# A nanobody on the helical face of a ParE toxin

The surface covered by the binder was a helical patch on the ParE toxin of the Rubritalea parDE type II toxin-antitoxin system, where aliphatic and aromatic side chains lay among charged ones. The binder was a 113-residue nanobody (VHH). Every structure and outcome described here was a computational prediction, not a laboratory measurement.

Target sequence: MADYKLSLLAEEDLISIYAYTYETWGIEQLDTYKGYLTKALEEITADPFGIGSKSRDDLAEGCRTYRVQHHYYVYRVKNSTVETARVLHEYMDFHLQTKESYFPI

Starting nanobody: DVQLQASGGGSVQAGGSLRLSCVASQNISPFFLLGWYRQVPGSQRERVALIVVRTIFYAGSVEGRFTISRDNAKNSIYLQMNNLKPEDSAVYYCRARRGADYWGQGTQVTVSS

The predicted pose of the binder on its target:
């Protein structure tokens, strides 16, 4: 797998995570957490069905989740592209926060 | 209280360029989130380009064509818009955040085919 695509909502999730992390803990923690999120996305893109990936067809057909610290990437693979719908905090209700229409096309 | 004044909009043919400016009434150095949104009547305001600390986010539809920048000495945020398309026609609003969010009054961009 060589490519990925973030939905508009996934980008807003990342913006919110970055803003909250910076406001709460400052630039060093933001840089660290960005690193975790970036590395996780690279791992997903390299092996979307590998260790750490969980099937979540209950959320949407073909949906998978991958944990990174206190958040999850919510994604699927379509046409060899990792389509990320959301980046959700572990305490969120994934069923309320994930819909088929949220995946990028 | 911070006031943002947006300018630089106008009418241009497809393929043209415009540069938007947003001048703040206060020093913008402490603002960690700065950027531009746009809105077409009947739709929700959408993000165009946003600086979050040192990370820049572009909407996919404008990436490679638009460039956001800031000039702390001039208390200004800019959006350079190249290769404009009719789909870029909207009112463009600047945003700045430090605790509270502040929004400019908007500047109209109209791109004709």
């Amino acid at each position: 797998m060589a490519d990925y695509k973030l939905s508009l909502l996934a980008e807003e999730d990342l913006i919110s995570i970055y803003a909250y992390t910076y406001e709460t803990w400052g630039i060093e923690q933001l840089d660290t957490y960005k690193g975790y999120l970036t590395k996780a996305l690279e791992e997903i893109t390299a092996d979307p069905f590998g260790i750490g990936s969980k099937s979540r067809d209950d959320l949407a057909e073909g949906c998978r989740t991958y944990r990174v610290q206190h958040h999850y990437y919510v994604y699927r693979v379509k046409n060899s592209t990792v389509e990320t719908a959301r980046v959700l905090h572990e305490y969120m209700d994934f069923h309320l926060q994930t819909k088929e229409s949220y995946f990028p096309i | 209280d911070v006031q943002l004044q947006a300018s630089g909009g106008g009418s241009v043919q497809a393929g043209g360029s415009l540069r938007l400016s947003c001048v703040a009434s206060q020093n913008i150095s402490p603002f960690f989130l700065l950027g531009w949104y746009r809105q077409v009547p009947g739709s929700q305001r959408e993000r165009v380009a946003l600086i979050v600390v040192r990370t820049i986010f572009y909407a996919g539809s404008v990436e490679g064509r638009f460039t956001i920048s800031r000039d702390n000495a001039k208390n200004s945020i800019y959006l350079q818009m190249n290769n404009l398309k009719p789909e870029d026609s909207a009112v463009y609003y600047c945003r700045a955040r430090r605790g509270a969010d502040y929004w400019g009054q908007g500047t109209q961009v109209t791109v004709s085919s």

Residues were numbered sequentially along each chain, not by an antibody scheme. At the outset, the nanobody's CDR2 met the target's Ile15, Tyr18, Tyr22, Leu30 and Lys34, while Phe32 of CDR1 lay against Ala19, Tyr22 and Glu23. Framework Arg47 touched the target's Ile15 and formed salt bridges with Glu11 and Glu12, and Arg97 of CDR3 paired with Glu23.

Each step edited the incumbent, the best design up to that point, and was judged against it. All edits were in the nanobody.

## Step 1: p.Leu34Met

The edit replaced Leu34, a CDR1 residue with no steady target contact. The p.Leu34Met variant was predicted to bind more avidly than the incumbent and took its place. Met34 made no steady contact either, so the interface did not explain the gain. The flexible methionine may have altered packing within the nanobody.

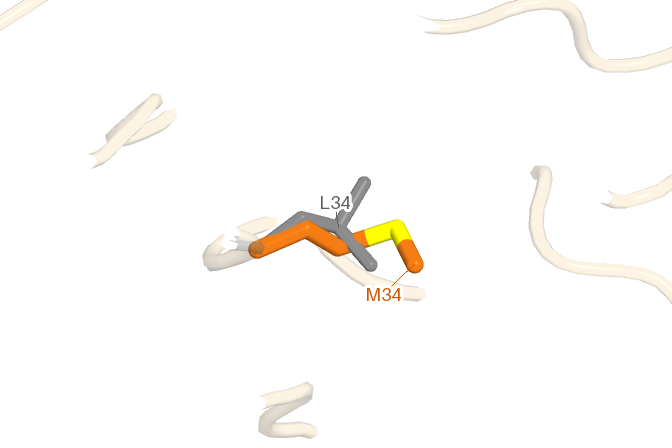
Close-up of p.Leu34Met, with the old side chain gray and the new one orange; target residues, blue in these views, are too distant to appear here. These views use one predicted model apiece and draw its polar contacts as dashes; the text goes by what most predictions agree on, which may be fewer bonds.

## Step 2: p.Thr55Ile + p.Gly99Arg

Thr55 in CDR2 rested on the target's Tyr18 and hydrogen-bonded to Lys34, while Gly99 in CDR3 grazed Glu23. Carrying both edits, the modelled complex appeared more stable than the incumbent, and both were kept.

Ile55 gave up the hydrogen bond but packed against Tyr18, Leu30 and Lys34, and the nanobody's Val52 now reached Tyr18. Arg99 found no steady partner. Isoleucine retains threonine's branching while replacing its hydroxyl with hydrocarbon, which plausibly suited this nonpolar surface, although neither edit was tested alone.

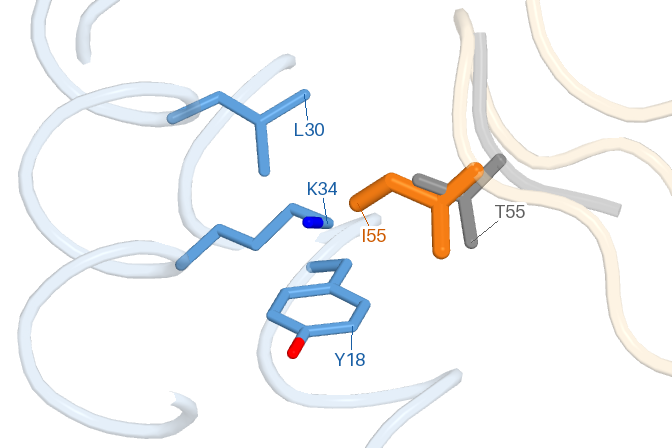
The p.Thr55Ile edit beside the target's Tyr18, Leu30 and Lys34.

## Step 3: p.Val52Ile + p.Tyr58Leu

Within CDR2, Val52 lay against the target's Ile15 and Tyr18, and Tyr58 only brushed Glu11. In silico, the pair left affinity about the same, and the incumbent stayed.

Ile52 kept valine's partners, Leu58 had no steady contact, and the nanobody's Val53 gained the target's Ile27. A conservative enlargement and the loss of a marginal contact may each have mattered little, or may have offset one another.

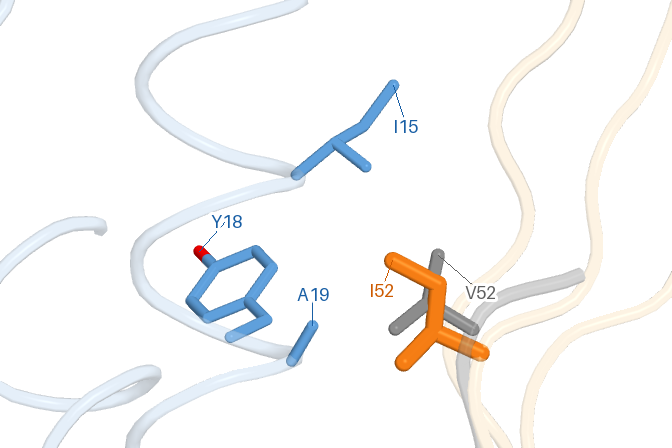
The p.Val52Ile edit with the target's Ile15, Tyr18 and Ala19.

## Step 4: p.Leu33Gln + p.Leu50Ile

Both leucines faced the target's Ile15: Leu33 in CDR1 touched it lightly, and Leu50 in CDR2 packed against it. The double variant was predicted to bind less avidly than the incumbent and was set aside.

Gln33 skimmed Ile15 and Ala19, and Ile50 still met Ile15, so the contacts offered little explanation. Either a polar amide in nonpolar surroundings or the altered branching at position 50 could have been responsible.

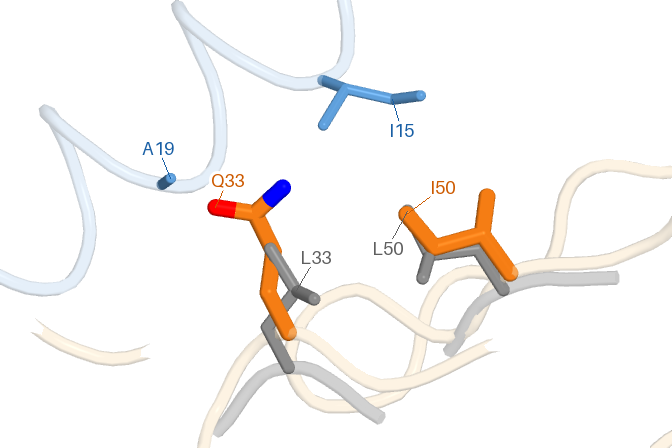
The p.Leu33Gln + p.Leu50Ile edits near the target's Ile15 and Ala19.

## Step 5: p.Phe32Tyr + p.Ile55Leu

Phe32 covered the target's Ala19, Tyr22 and Glu23, while Ile55 touched Tyr18, Leu30 and Lys34. With these edits, the computed complex appeared less stable than the incumbent, and neither was retained.

Tyr32 preserved the ring's contacts and added a hydrogen bond to Glu23, but Leu55 no longer reached Leu30. The nanobody's Val52 also lost Tyr18, and its Phe57 lost Leu14. Looser CDR2 packing may have outweighed the new bond, though the effects of the two edits could not be separated.

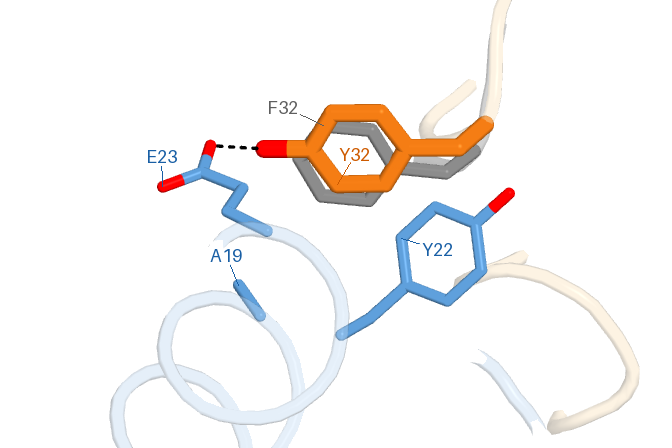
The p.Phe32Tyr edit against the target's Ala19, Tyr22 and Glu23.

## Step 6: p.Leu50Phe

This edit put an aromatic ring where Leu50 met the target's Ile15. In silico, it lowered affinity sharply, and leucine was kept. Phe50 still touched Ile15, but the nanobody's pose shifted. The larger, rigid side chain probably could not fit without displacing its neighbors.

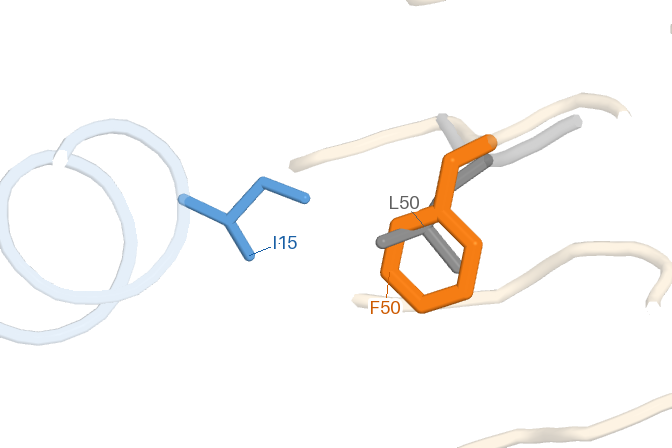
The p.Leu50Phe edit next to the target's Ile15.

## Step 7: p.Arg54Trp

Arg54 in CDR2 leaned on the target's Ile27 and formed a salt bridge with Asp31. The p.Arg54Trp variant was predicted to bind more avidly and became the incumbent.

Trp54 spread across Ile27, Leu30, Asp31 and Lys34, and the neighboring Val53 gained Ile27. An exposed salt bridge often contributes little because water competes for both charges. The broad indole ring probably repaid its loss by covering more nonpolar surface, including the hydrocarbon portion of the lysine.

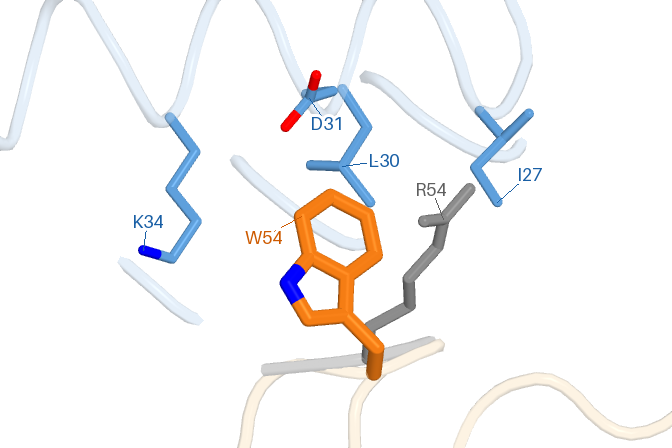
The p.Arg54Trp edit with the target's Ile27, Leu30, Asp31 and Lys34.

## Step 8: p.Phe57Leu + p.Arg97Glu

Phe57 in CDR2 nestled against the target's Leu14, Ile15 and Tyr18, while Arg97 formed its salt bridge with Glu23. Carrying both edits, the modelled complex appeared far less stable than the incumbent, and the variant was dropped.

No reliable binding arrangement emerged. Removing the ring could have weakened packing, and reversing the charge could have repelled Glu23, but their shares of the loss remained unknown.

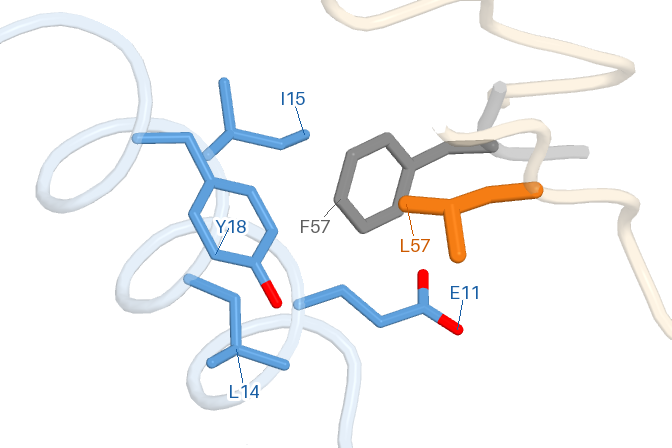
The p.Phe57Leu edit near the target's Glu11, Leu14, Ile15 and Tyr18.

## Step 9: p.Trp54Asp

Aspartate replaced the tryptophan that covered the target's Ile27, Leu30, Asp31 and Lys34. The computed affinity fell steeply, and the incumbent stood.

Asp54 placed a negative charge close to the target's Asp31, and the nanobody's Val53 lost Ile27. Repulsion probably compounded the loss of the ring. This would also explain why the original arginine, with its opposite charge and long aliphatic stem, had been better tolerated.

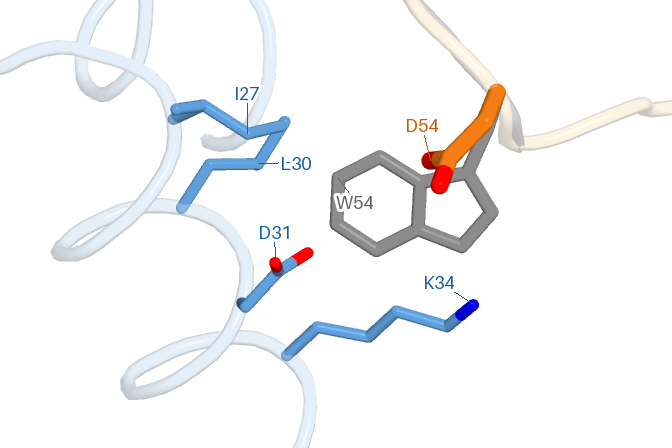
The p.Trp54Asp edit facing the target's Ile27, Leu30, Asp31 and Lys34.

## Step 10: p.Val52Tyr + p.Ile55Tyr

In the incumbent, Val52 and Ile55 both bore on the target's Tyr18, with Ile55 also touching Leu30 and Lys34. The double tyrosine variant was predicted to bind far less avidly and was not adopted. Its position on the target could not be established with confidence. Two large rings may have overfilled the space around Tyr18.

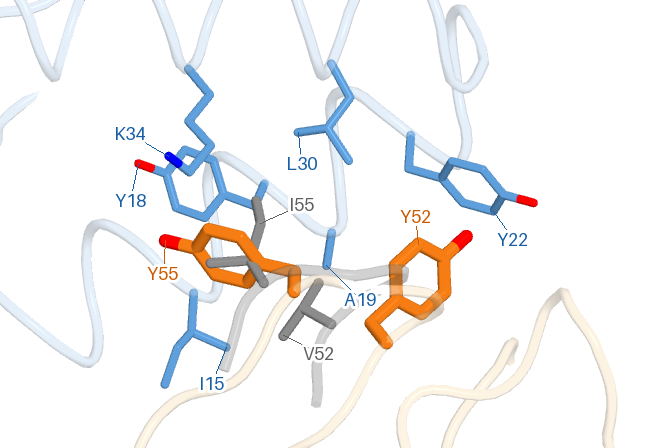
The p.Val52Tyr + p.Ile55Tyr variant laid onto the incumbent's pose, with the target's Ile15, Tyr18, Ala19, Tyr22, Leu30 and Lys34.

## Step 11: p.Phe57Ile

Here Phe57, the partner of the target's Leu14, Ile15 and Tyr18, was changed alone. With isoleucine in its place, the modelled complex appeared much less stable, so phenylalanine stayed.

Ile57 held only Ile15. Hydrophobicity alone seemed insufficient: the site apparently needed the reach and flat face of a ring, a reading that also fitted the leucine variant of step 8.

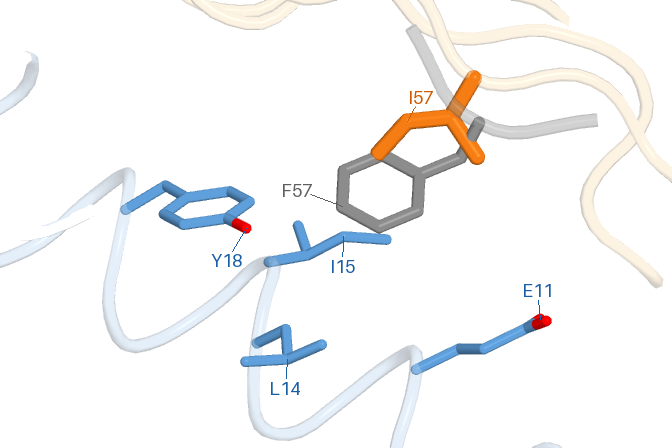
The p.Phe57Ile edit among the target's Glu11, Leu14, Ile15 and Tyr18.

## Step 12: p.Leu33Lys

Lysine was introduced at Leu33, which made only glancing contact with the target's Ile15. In silico, the edit greatly lowered affinity, and it was discarded.

Lys33 packed against Ile15 and Ala19 and hydrogen-bonded to the target's Ser16, but CDR1 now met the target differently. The nanobody's Pro30 reached Tyr22 and its Phe31 reached Ala19 and Tyr22, while Phe32 lost Ala19, Tyr22 and Glu23. The new contacts apparently did not compensate for unseating Phe32, suggesting that Leu33 helped position the loop.

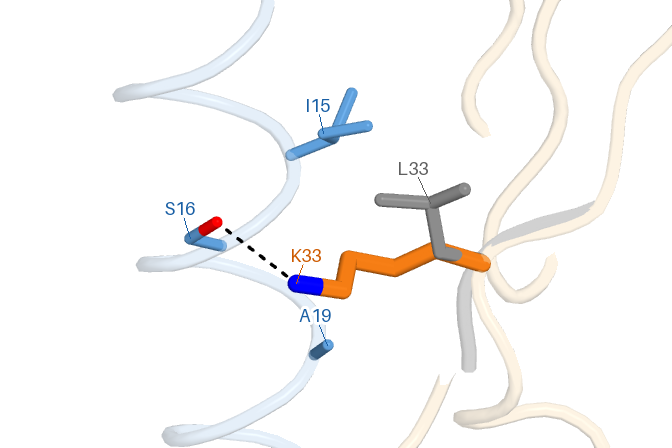
The p.Leu33Lys edit near the target's Ile15, Ser16 and Ala19, with the earlier binder laid onto the variant's pose.

## Step 13: p.Val52Gly

This edit removed the side chain of Val52, which touched the target's Tyr18. The variant was predicted to bind much less avidly than the incumbent and was rejected.

The prediction settled on no dependable pose. Glycine could have left a cavity and loosened the CDR2 backbone. Together with the isoleucine and tyrosine variants, this suggested a space suited to a compact, branched side chain.

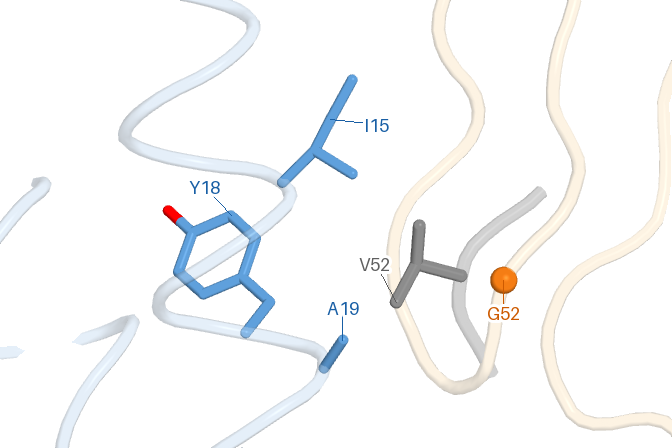
The p.Val52Gly variant laid onto the incumbent's pose, beside the target's Ile15, Tyr18 and Ala19.

## Step 14: p.Phe32Asn

Asparagine replaced the Phe32 ring lying over the target's Ala19, Tyr22 and Glu23. Carrying this edit, the computed complex appeared far less stable, and the incumbent remained. The nanobody's placement became uncertain, probably because a short polar amide could not cover the surface that the ring had buried.

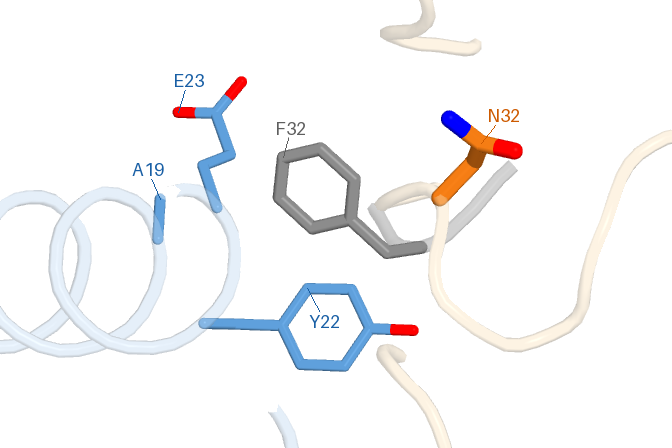
The p.Phe32Asn variant laid onto the incumbent's pose, with the target's Ala19, Tyr22 and Glu23.

## Step 15: p.Trp54Ile + p.Phe57His

Trp54 spanned the target's Ile27, Leu30, Asp31 and Lys34, and Phe57 met Leu14, Ile15 and Tyr18. In silico, changing both reduced affinity severely, and neither edit was carried forward.

No trustworthy arrangement was obtained. Isoleucine offers less surface than tryptophan, and histidine is smaller and more polar than phenylalanine, so either or both could have undermined CDR2 packing.

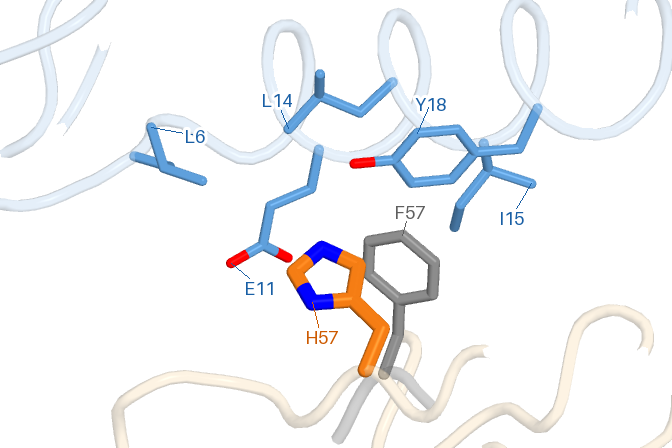
The p.Phe57His edit near the target's Leu6, Glu11, Leu14, Ile15 and Tyr18.

## Step 16: p.Ile55Tyr

Tyrosine was now tried alone at Ile55, which lay against the target's Tyr18, Leu30 and Lys34. The variant was predicted to bind far less avidly than the incumbent, so isoleucine was retained.

Tyr55 kept Leu30 and Lys34 and hydrogen-bonded to Asp31, but left Tyr18. The nanobody's Val52 also lost Tyr18, and Trp54 lost Leu30 and Lys34. The ring seemed to crowd out its neighbors, and it could have accounted for much of the loss in step 10.

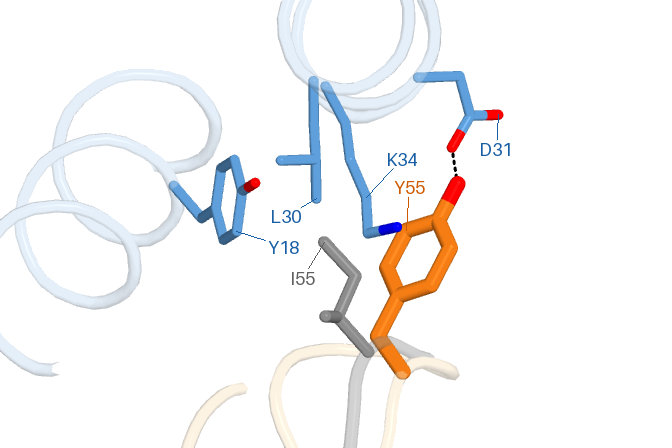
The p.Ile55Tyr edit with the target's Tyr18, Leu30, Asp31 and Lys34.

## Step 17: p.Leu33Ser + p.Ile55Met

Leu33 just reached the target's Ile15, while Ile55 engaged Tyr18, Leu30 and Lys34. With both replaced, the modelled complex appeared much less stable than the incumbent, and the pair was set aside.

Met55 preserved isoleucine's partners, Ser33 had no steady contact, and the nanobody's Phe57 lost Leu14. These modest changes did not explain so large a decline. Weaker support for CDR1, as inferred in step 12, or methionine's flexibility may have contributed.

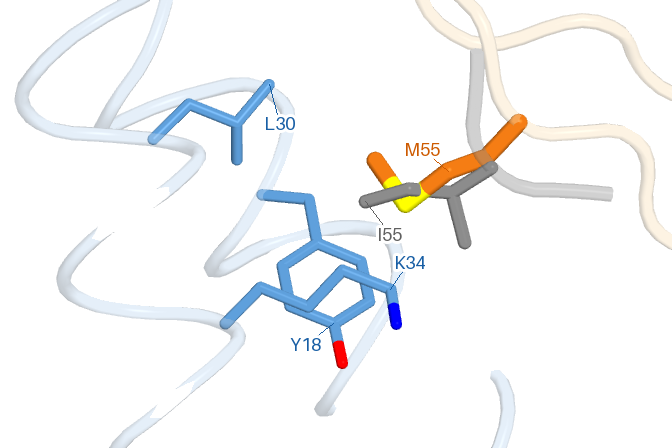
The p.Ile55Met edit against the target's Tyr18, Leu30 and Lys34.

## Step 18: p.Phe32Lys

This edit put a positive charge at Phe32, whose partners were the target's Ala19, Tyr22 and Glu23. The computed affinity dropped far below the incumbent's, and phenylalanine was kept.

Lys32 touched only Tyr22 and formed no salt bridge with Glu23, while the nanobody's Arg97 lost its own bridge to that residue. Val52 gained the target's Ile15 and Ala19, evidently without making up the deficit. As with asparagine, the missing ring was a likely cause, perhaps aggravated by repulsion from Arg97.

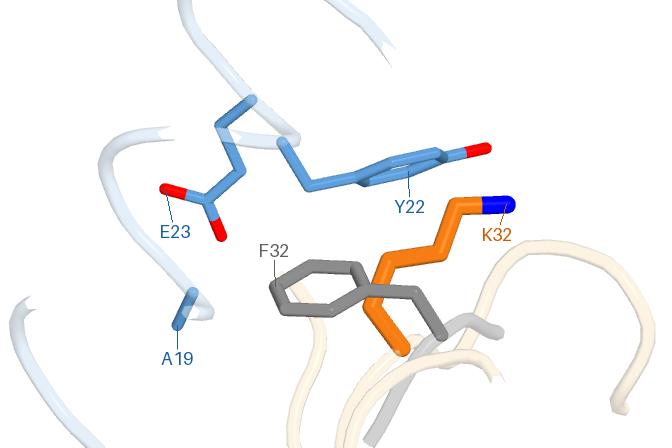
The p.Phe32Lys edit facing the target's Ala19, Tyr22 and Glu23.

## Step 19: p.Ile55Asp

Aspartate replaced Ile55 amid the target's Tyr18, Leu30 and Lys34. The p.Ile55Asp variant was predicted to bind far less avidly, and the incumbent was unchanged.

No convincing pose was found. Although Lys34 offered an opposite charge, stripping water from a carboxylate beside Tyr18 and Leu30 was probably too costly.

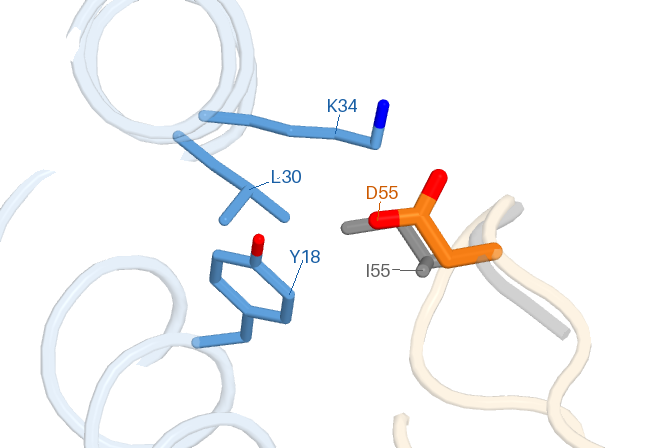
The p.Ile55Asp variant laid onto the incumbent's pose, near the target's Tyr18, Leu30 and Lys34.

## The resulting design

The best design overall came from step 7 and carried p.Leu34Met + p.Arg54Trp + p.Thr55Ile + p.Gly99Arg. It was predicted to bind far better than the starting nanobody, and its interface was modelled with confidence.

Final nanobody: DVQLQASGGGSVQAGGSLRLSCVASQNISPFFLMGWYRQVPGSQRERVALIVVWIIFYAGSVEGRFTISRDNAKNSIYLQMNNLKPEDSAVYYCRARRRADYWGQGTQVTVSS

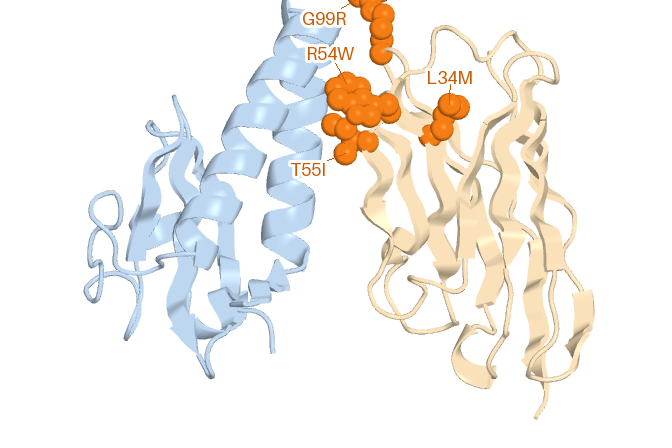
The whole final complex, with the target pale blue, the binder pale orange and the side chains that differ from the start shown as orange spheres.

## What the target favored

The predictions favored a closely fitted hydrophobic CDR2, supported by an aromatic residue in CDR1. The nanobody's Phe57 covered the target's Leu14, Ile15 and Tyr18, Trp54 covered Ile27, Leu30, Asp31 and Lys34, and Phe32 covered Ala19, Tyr22 and Glu23. Large, mainly nonpolar rings suited all three positions.

Among them, the predictions favored aliphatic side chains: Leu50 against the target's Ile15, Val52 against Tyr18, Val53 against Tyr22, Ile27 and Leu30, and Ile55 against Tyr18, Leu30 and Lys34. The nanobody's Arg47 complemented the target's Glu11 and Glu12, and its Arg97 complemented Glu23, though neither arginine was tested alone. Met34 was favored for reasons the contacts did not reveal, and Arg99's contribution remained unresolved.

The predictions argued against aromatic bulk at nanobody positions 50 and 55, glycine at 52, aspartate at 54 or 55, and loss of the rings at 32 and 57. Leu33 seemed best left alone despite its slight contact. No variant that gained a hydrogen bond at the expense of existing packing was predicted to bind better.